# Side-chain substitutions in an antibody against a flagellar FlbD family protein

The site on this flagellar FlbD family protein from Eubacteriales mixes exposed nonpolar side chains with acidic and basic ones, across strands and loops. A binder has to cover the nonpolar surface while leaving nearby charges either paired or in water.

Target sequence: MINLTRLNDIPFTLNCELIEIIEEVPDTVITLVNGKKIFVKESRQNVVTLVKLYKKEVFCQTISGNDE

Starting antibody Fv: VH: EVQLLESGGGLVQPGGSLRLSCAASGFTFSEGGMSWVRQAPGKGLEWVSSINSNGSRTYYADSVKGRFTISRDNSKNTLYLQMNSLRAEDTAVYYCARHVQYDSDGEYDDAVWGQGTTVTVSS VL: QAVLTQPASLSASPGASASLTCTLRSGISVGRYDIYWYQQKPGSPPQYLLRYKSDSDKQQGSGVPSRFSGSKDASANAGILLISGLQSEDEADYYCMIWYSSREVFGGGTKLTVL

Co-folded model of the target and the binder:
């Protein structure tokens, strides 16, 4: 899950596993696997970075979370 | 009603400058990306420049990069194109266009074009 | 090599169908892109017709008759604008466009003549 911002400044959370394509046209548009399109304020690279950080956090928590 | 109205075209000598304006109404200007597209006499459409909704990202065709500057003033609902070092090949009708938009409810807004303003660059 | 290639002209009879092609350059897959279509009549600005990515991801412009439709021919690497039931007012120039590397790329346009 990643946190994004609509063009009207309303925040929302997206299941990033549903992302098919990220483009700038010229605002960033995220096309979901079901064909829905969402414009966001974050740049294409920022969305990519957010997805990478989420996946890194999940993977690292899976490995380190066994401390409990 | 969505409207885009270009102005600022005219006759200018090579090397000269012009500033084009595009007045927008009938939609939330600050939530839409904008472009300039030109059409030389008898020729097809050529993309010139684009700017995102808040102006933080700009894009230029190679043919105008370094000579043209796109900008917007969201408080005045106005798009601009500053054209410097004009050349004869810049002679065209210049259109402003609003891109296809999707609102927060997933509703679709059409791409819209202005009527154009004519720029003629000749000695 | 141009990113998008359109035939310069096409003729068809009233009541028939016209199939306007927009071919992407080798190395650019048509399946990946939204194809935008615009109509331009002499002395007028372009007008938006429709966008097509797939049958589940498409949009008809407001007020555009249903006889205008989009599709793709993957074997030809092309977007297609189909105009059925041709009328005299369909005589115009037709442009395709894609967003490619954050740039708007237009085809050269097809002049459709309705004879």
């Amino acid at each position: 899950m990643i946190n994004l911002t609509r063009l009207n400044d309303i925040p929302f959370t997206l299941n990033c596993e549903l992302i098919e394509i990220i483009e700038e046209v010229p605002d960033t548009v995220i096309t979901l696997v079901n064909g829905k399109k969402i414009f966001v304020k974050e740049s294409r690279q920022n969305v990519v970075t957010l997805v990478k950080l989420y996946k890194k956090e999940v993977f690292c928590q899976t490995i380190s979370g066994n401390d409990e | 009603e969505v409207q885009l109205l270009e102005s600022g075209g005219g006759l200018v000598q090579p090397g000269g400058s012009l500033r084009l304006s595009c007045a927008a109404s009938g939609f939330t200007f600050s939530e839409g990306g904008m472009s300039w597209v030109r059409q030389a006499p008898g020729k097809g459409l050529e993309w010139v420049s684009s700017i995102n909704s808040n102006g933080s990202r700009t894009y230029y065709a190679d043919s105008v990069k370094g000579r043209f500057t796109i900008s917007r003033d969201n408080s005045k609902n106005t798009l601009y194109l500053q054209m410097n070092s004009l050349r004869a090949e810049d002679t065209a009708v210049y259109y402003c266009a609003r891109h296809v938009q999707y609102d927060s409810d997933g509703e679709y807004d059409d791409a819209v074009w202005g009527q154009g303003t004519t720029v003629t660059v000749s000695s | 090599q141009a990113v998008l290639t359109q035939p310069a002209s096409l003729s068809a009879s009233p009541g028939a169908s016209a199939s306007l092609t927009c071919t992407l350059r080798s190395g650019i897959s048509v399946g990946r892109y939204d194809i935008y279509w615009y109509q331009q009549k002499p002395g007028s600005p372009p007008q938006y017709l429709l966008r097509y990515k797939s049958d589940s991801d498409k949009q008809q412009g407001s007020g555009v008759p249903s006889r205008f439709s989009g599709s793709k021919d993957a074997s030809a690497n092309a977007g297609i604008l189909l105009i059925s039931g041709l009328q005299s007012e369909d005589e115009a120039d037709y442009y395709c466009m894609i967003w490619y590397s954050s740039r708007e790329v237009f085809g050269g346009g097809t002049k459709l003549t309705v004879l």

Residues are numbered sequentially along each chain, without an antibody numbering scheme. All interfaces here are modelled, and the effects on binding are computed from them rather than measured.

At the start, heavy CDR-H1 and CDR-H2 meet the target around Glu24, Pro26 and Asp27, while CDR-H3 reaches target Arg6, Lys37 and Phe39. The light chain's contacts include target Val25, Pro26 and Lys37. Each design is made from, and compared with, the best so far, called the incumbent.

## Heavy Gln101Tyr

Heavy Gln101, in CDR-H3, grazes target Phe39. With tyrosine here, predicted binding is essentially unchanged, and glutamine stays. The ring also only grazes Phe39, so it seems to add no useful aromatic packing.

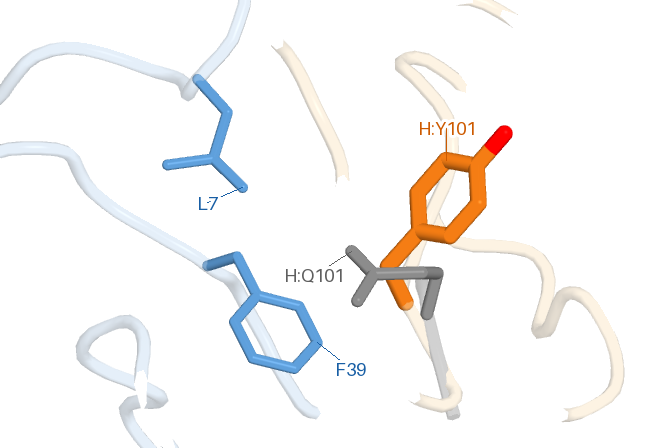
Heavy Gln101Tyr near target Leu7 and Phe39, with the old side chain gray, the new one orange and target residues blue. Here and below, any dashes link polar atoms that lie close in one sampled model; the discussion ignores those that don't recur across predictions.

## Heavy Gly33His and Ile51Phe

Heavy Gly33, in CDR-H1, makes a backbone hydrogen bond to target Asp27, and heavy Ile51, in CDR-H2, brushes target Pro26. The double substitution ranks far worse and is dropped. The antibody cannot be placed reliably on the target. Added bulk may crowd or distort the loops, but either substitution could be responsible.

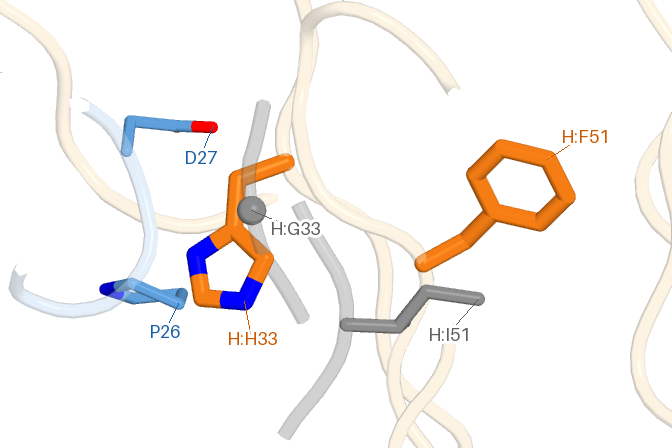
Heavy Gly33His and Ile51Phe with target Pro26 and Asp27.

## Heavy Gly33Ser and Ser53Ala

Both heavy residues make backbone hydrogen bonds to target Asp27, and Ser53, in CDR-H2, also bonds to it through its hydroxyl. This design scores below the incumbent. Its binding geometry is uncertain, and the cost could come from losing that hydroxyl, adding a side chain at position 33, or both.

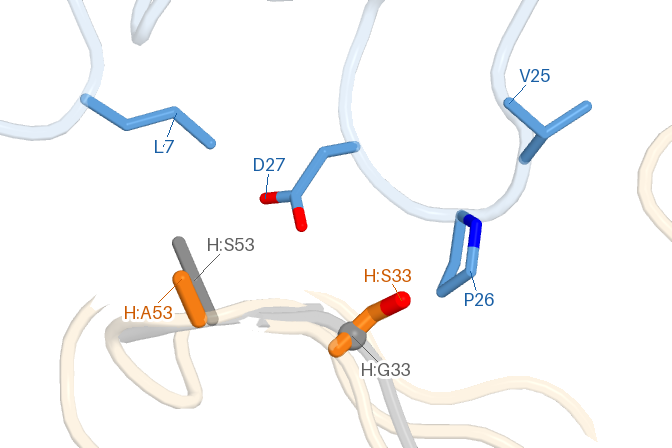
Heavy Gly33Ser and Ser53Ala with target Leu7, Val25, Pro26 and Asp27.

## Heavy Ser53Arg

A long, positive side chain replaces the serine that hydrogen-bonds to target Asp27. Predicted binding is reduced, so serine remains. No dependable complex emerges, perhaps because arginine cannot fit where the short hydroxyl does, despite its complementary charge.

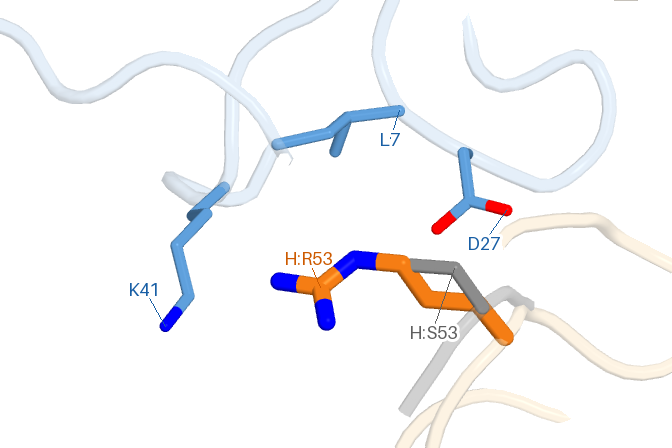
Heavy Ser53Arg with target Leu7, Asp27 and Lys41.

## Light Arg32Tyr

Light Arg32, in CDR-L1, has marginal contact with target Ile21. The tyrosine design ranks about level with the incumbent and is not kept. Its ring rests against Ile21, while light Asp57 loses its packing with target Gly35. These changes may offset each other, or both may matter little.

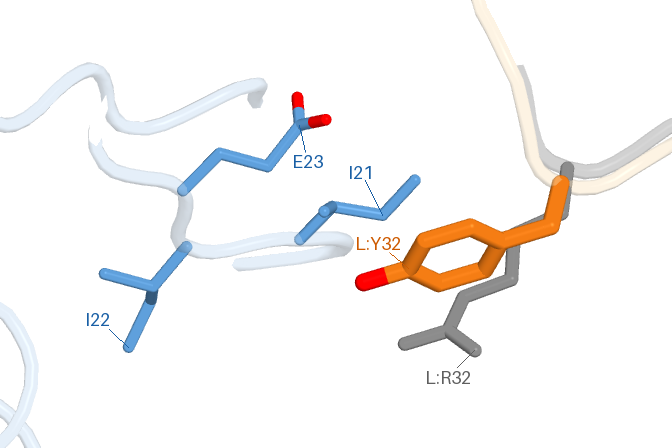
Light Arg32Tyr with target Ile21, Ile22 and Glu23.

## Light Ser102Ala

Light Ser102, in CDR-L3, lies just within reach of target Glu24. Removing its hydroxyl has a neutral predicted effect, and the incumbent stands. Alanine is equally peripheral. The salt bridge between light Lys53 and target Glu20 disappears, suggesting that it contributes little.

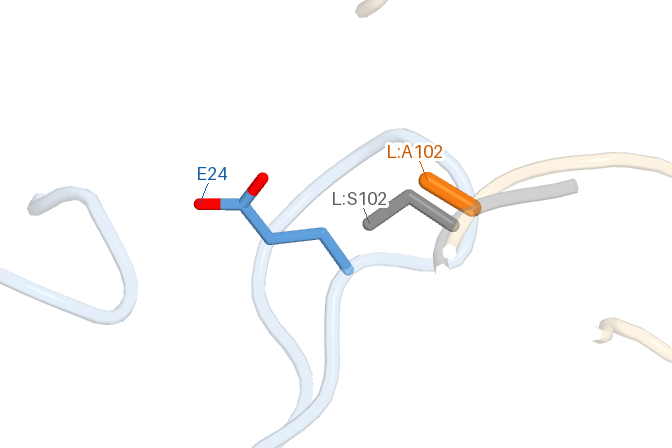
Light Ser102Ala with target Glu24.

## Light Arg51Pro

Light Arg51, a framework residue, lies against target Lys37, bringing positive charges together. Proline scores about the same and is not adopted. It makes no consistent target contact, and light Asp34, Lys53 and Asp57 lose contacts with target Glu23, Glu20 and Gly35, respectively. Relief of repulsion may balance the lost favorable interactions.

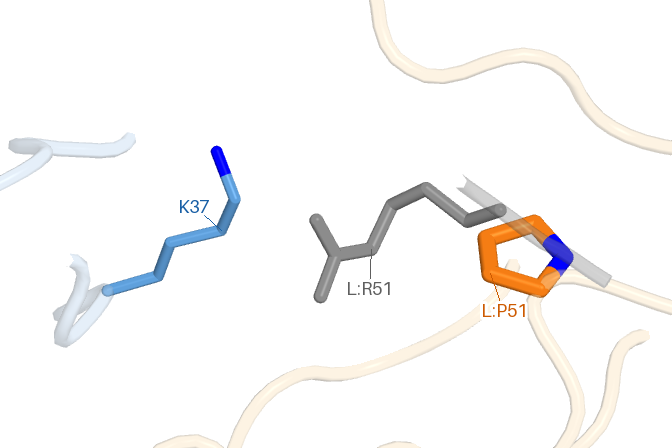
Light Arg51Pro with target Lys37.

## Heavy Gly32His

Heavy Gly32, in CDR-H1, only skims target Asp27. Histidine improves predicted binding, and this design becomes the incumbent. Contact with Asp27 remains faint, and the salt bridge from light Lys53 to target Glu20 is lost, so the contacts do not explain the gain. Replacing a flexible glycine might steady the loop.

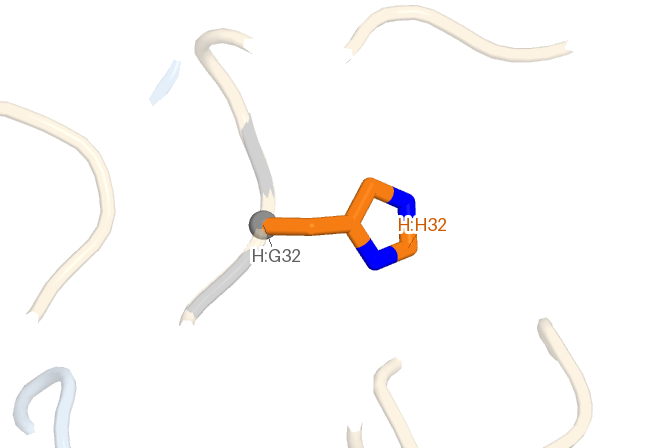
Heavy Gly32His, with no target residue close enough to be drawn.

## Heavy Ser53Arg alongside His32

With heavy His32 in place, arginine again replaces the serine bonded to target Asp27. The predicted effect is strongly negative, and the substitution is rejected. The model finds no convincing arrangement of the complex, consistent with a shortage of room at this position.

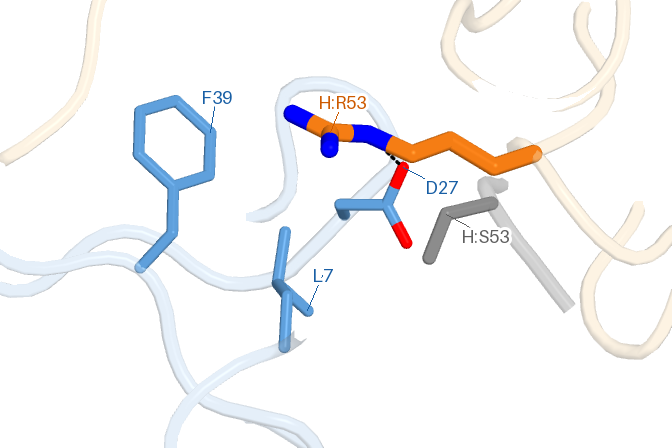
Heavy Ser53Arg with target Leu7, Asp27 and Phe39.

## Heavy Asn54Asp and light Trp99Tyr

Heavy Asn54, in CDR-H2, brushes target Lys41, while light Trp99, in CDR-L3, covers target Val25 and Pro26. Together the substitutions rank better, and both pass into the new incumbent.

Heavy Asp54 still scarcely reaches Lys41, and light Tyr99 packs against Val25 alone. Elsewhere, heavy Tyr59 gains packing with target Glu24, heavy Asp103 forms a salt bridge with target Arg6, and the backbones of heavy Ser104 and target Lys37 become hydrogen-bonded. The smaller ring may let the heavy loops settle closer, and the new acid may attract Lys41, but their contributions cannot be separated.

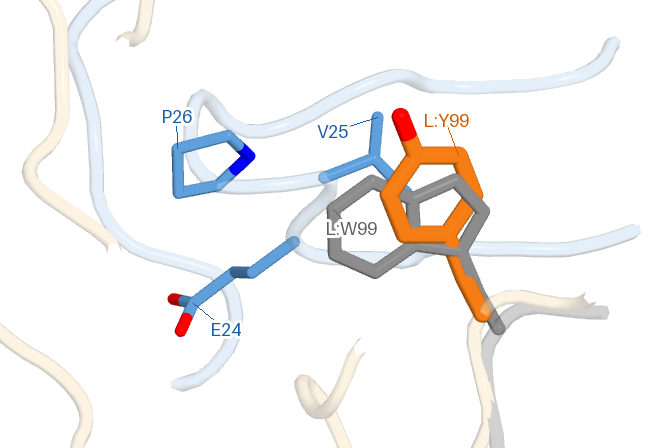
Light Trp99Tyr with target Glu24, Val25 and Pro26.

## Heavy Tyr59Met

Heavy Tyr59, in CDR-H2, hydrogen-bonds to target Glu24 and lies against both Glu24 and Pro26. The methionine design scores far below the incumbent. Methionine holds no lasting target contact, and the new bonds from heavy Asp103 and Ser104 vanish, although light Ser102 gains one to the Glu24 backbone. Tyrosine probably suits this spot because it offers a ring to the proline and a hydroxyl to the acid.

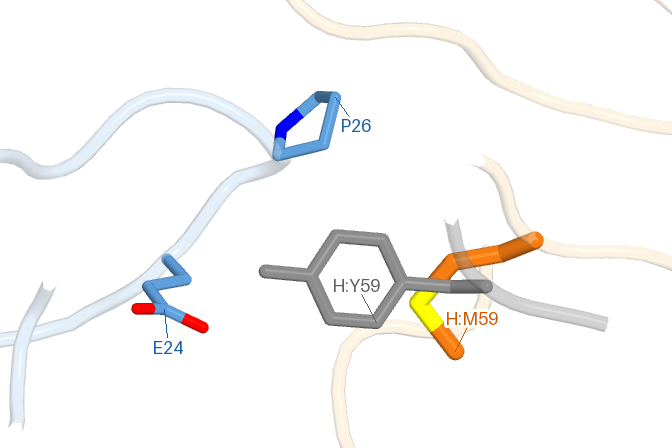
Heavy Tyr59Met with target Glu24 and Pro26.

## Light Asp57Tyr

In the incumbent, light Asp57 of CDR-L2 makes only glancing contact with target Gly35 and Lys37. By the model, the tyrosine design is less likely to bind. It packs along target Asn34, Gly35 and Lys36 and hydrogen-bonds to the Asn34 backbone, but heavy Asp103 and Ser104 lose their bonds to target Arg6 and Lys37. The local gain may come at the expense of how CDR-H3 sits.

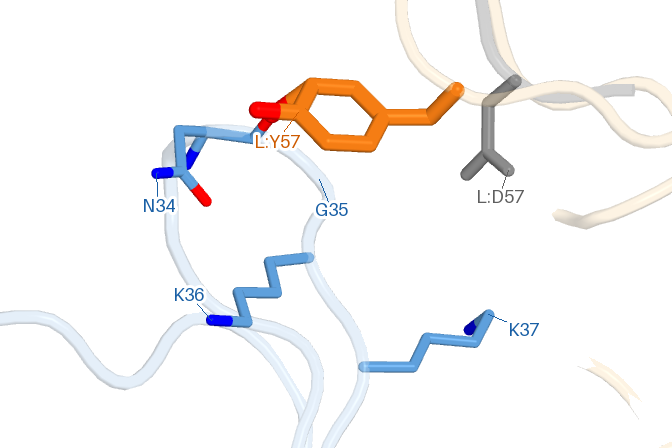
Light Asp57Tyr with target Asn34, Gly35, Lys36 and Lys37.

## Heavy Gly33Arg

Heavy Gly33, with its backbone hydrogen bond to target Asp27, is now substituted alone. Predicted binding is greatly reduced, and glycine is retained. As in the designs with histidine or serine here, the antibody's placement is unreliable. This suggests that the close approach to Asp27 leaves little space for a side chain.

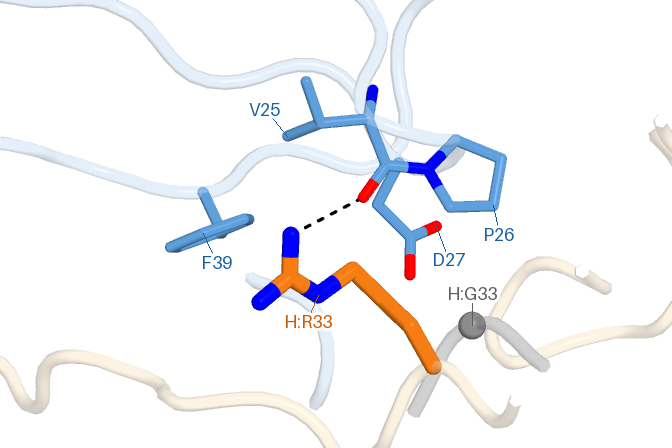
Heavy Gly33Arg with target Val25, Pro26, Asp27 and Phe39.

## Light Tyr99Glu

Light Tyr99 rests on target Val25. With glutamate in its place, the design ranks worse. The Val25 contact persists, but heavy Tyr59 no longer packs against target Glu24. A carboxylate is probably a poor cover for valine, and nearby Glu24 may repel it.

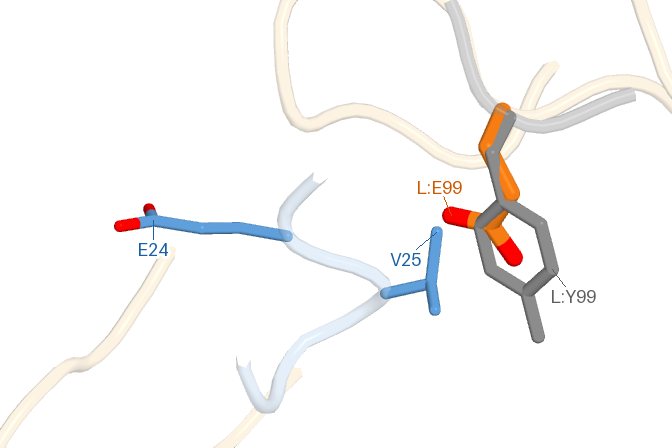
Light Tyr99Glu with target Glu24 and Val25.

## Heavy Ser53Arg alongside Asp54

Heavy Ser53 still hydrogen-bonds to target Asp27 in the incumbent, which now includes heavy Asp54 and light Tyr99. Here arginine ranks far worse. This time a complex can be modelled: Arg53 keeps the backbone bond, forms a salt bridge with Asp27 and packs against it and target Leu7. However, heavy Gly33 loses its bond to Asp27. The salt bridge apparently cannot make up for disrupting the compact hydrogen-bond network.

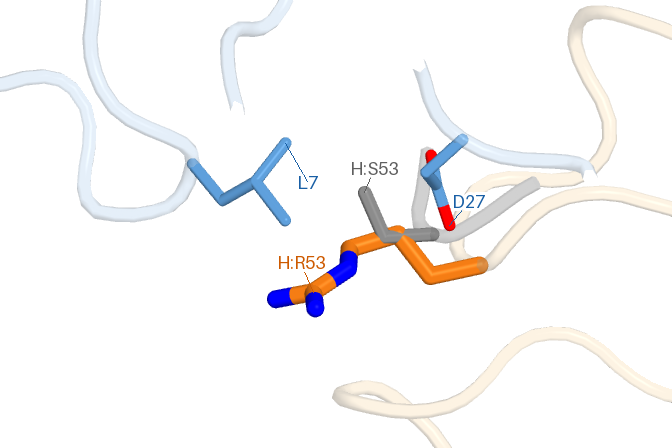
Heavy Ser53Arg with target Leu7 and Asp27.

## Heavy His99Ala

Heavy His99, at the base of CDR-H3, sits against target Pro26. Alanine greatly improves predicted binding and is carried forward. Its methyl group only grazes target Val25 and Pro26, so new contacts do not account for the gain. Histidine may have crowded the target loop or buried polar atoms without partners.

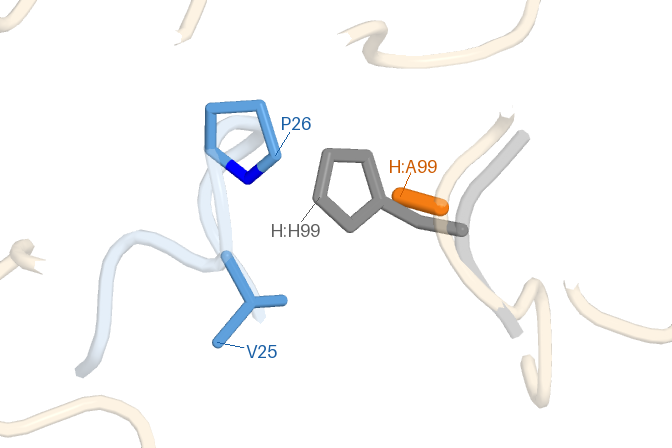
Heavy His99Ala with target Val25 and Pro26.

## Light Tyr99Lys

Lysine replaces the light-chain ring that covers target Val25. The result scores far below the new incumbent. Lysine keeps the packing and adds a hydrogen bond to the Val25 backbone, while heavy Arg57 gains packing with target Glu24. As with glutamate, the likely cost is exchanging a rigid ring for a flexible, charged side chain on a nonpolar surface.

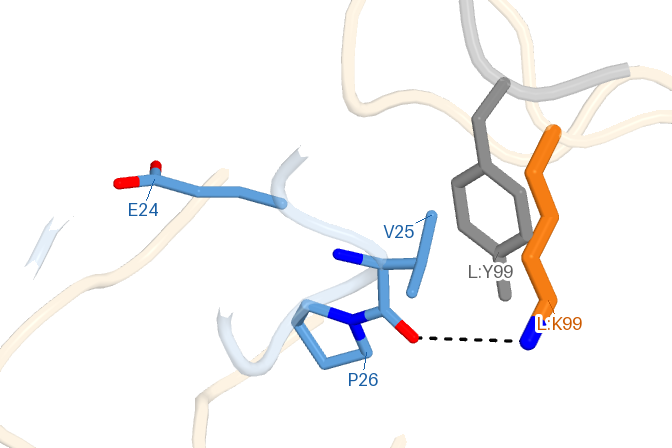
Light Tyr99Lys with target Glu24, Val25 and Pro26.

## Heavy Tyr102Leu and light Asp34Gln

Heavy Tyr102, in CDR-H3, lies across target Lys37 and Phe39, and light Asp34, in CDR-L1, sits near the like-charged target Glu23. The predicted effect of the pair is negative, and neither is kept. Leucine contacts the same residues, and glutamine hydrogen-bonds to Glu23 and Lys37, but heavy Asp103 loses its interactions with target Arg6 and Phe39. That loss may outweigh the new bonds, though it cannot be assigned to either substitution.

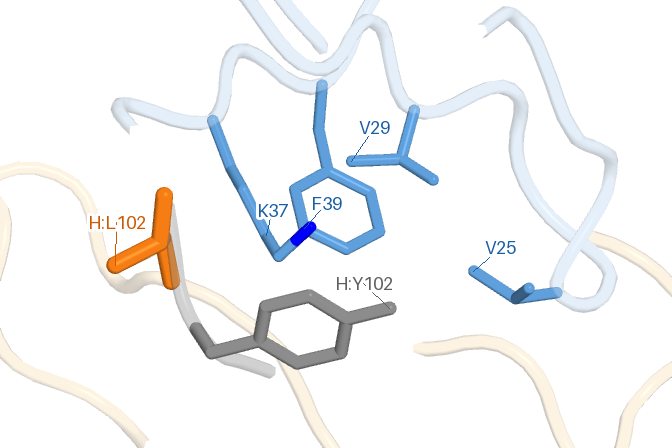
Heavy Tyr102Leu with target Val25, Val29, Lys37 and Phe39.

## Heavy Gly32His, Asn54Asp and His99Ala with light Trp99Tyr

The best design overall carries these substitutions. It ranks far better than the start, and its interface is predicted with confidence.

Final sequence: VH: EVQLLESGGGLVQPGGSLRLSCAASGFTFSEHGMSWVRQAPGKGLEWVSSINSDGSRTYYADSVKGRFTISRDNSKNTLYLQMNSLRAEDTAVYYCARAVQYDSDGEYDDAVWGQGTTVTVSS VL: QAVLTQPASLSASPGASASLTCTLRSGISVGRYDIYWYQQKPGSPPQYLLRYKSDSDKQQGSGVPSRFSGSKDASANAGILLISGLQSEDEADYYCMIYYSSREVFGGGTKLTVL

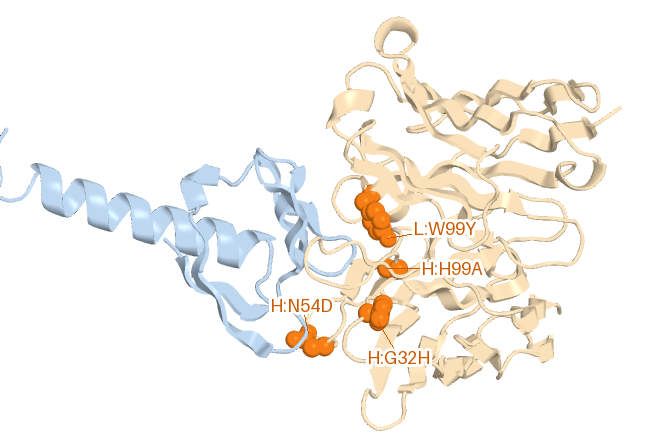
The whole final complex, with the target pale blue, the binder pale orange and side chains that differ from the start as orange spheres.

## What the predictions favor

The predictions favor a close, uncrowded fit around target Glu24 to Asp27. Asp27 is best met by glycine at heavy 33 and serine at heavy 53. Tyrosine at heavy 59 serves both Glu24 and Pro26, alongside a salt bridge from heavy Arg57 to Glu24. Near Val25 and Pro26, the model prefers a small residue at heavy 99 and an uncharged aromatic ring at light 99. It also prefers histidine to glycine at heavy 32, for unclear reasons.

On the neighboring strands, heavy Gln101 to Asp105 supply packing, backbone hydrogen bonds and acidic partners for target Arg6, Lys36, Lys37 and Phe39. Designs that lose bonds there rank worse, whereas the substitutions tried at heavy 101 and light 32, 51 and 102 make little difference.

The changes to avoid are bulk at heavy 33 or 53, loss of the heavy 59 tyrosine, either charge at light 99, and new local contacts that displace existing heavy-chain bonds to the target.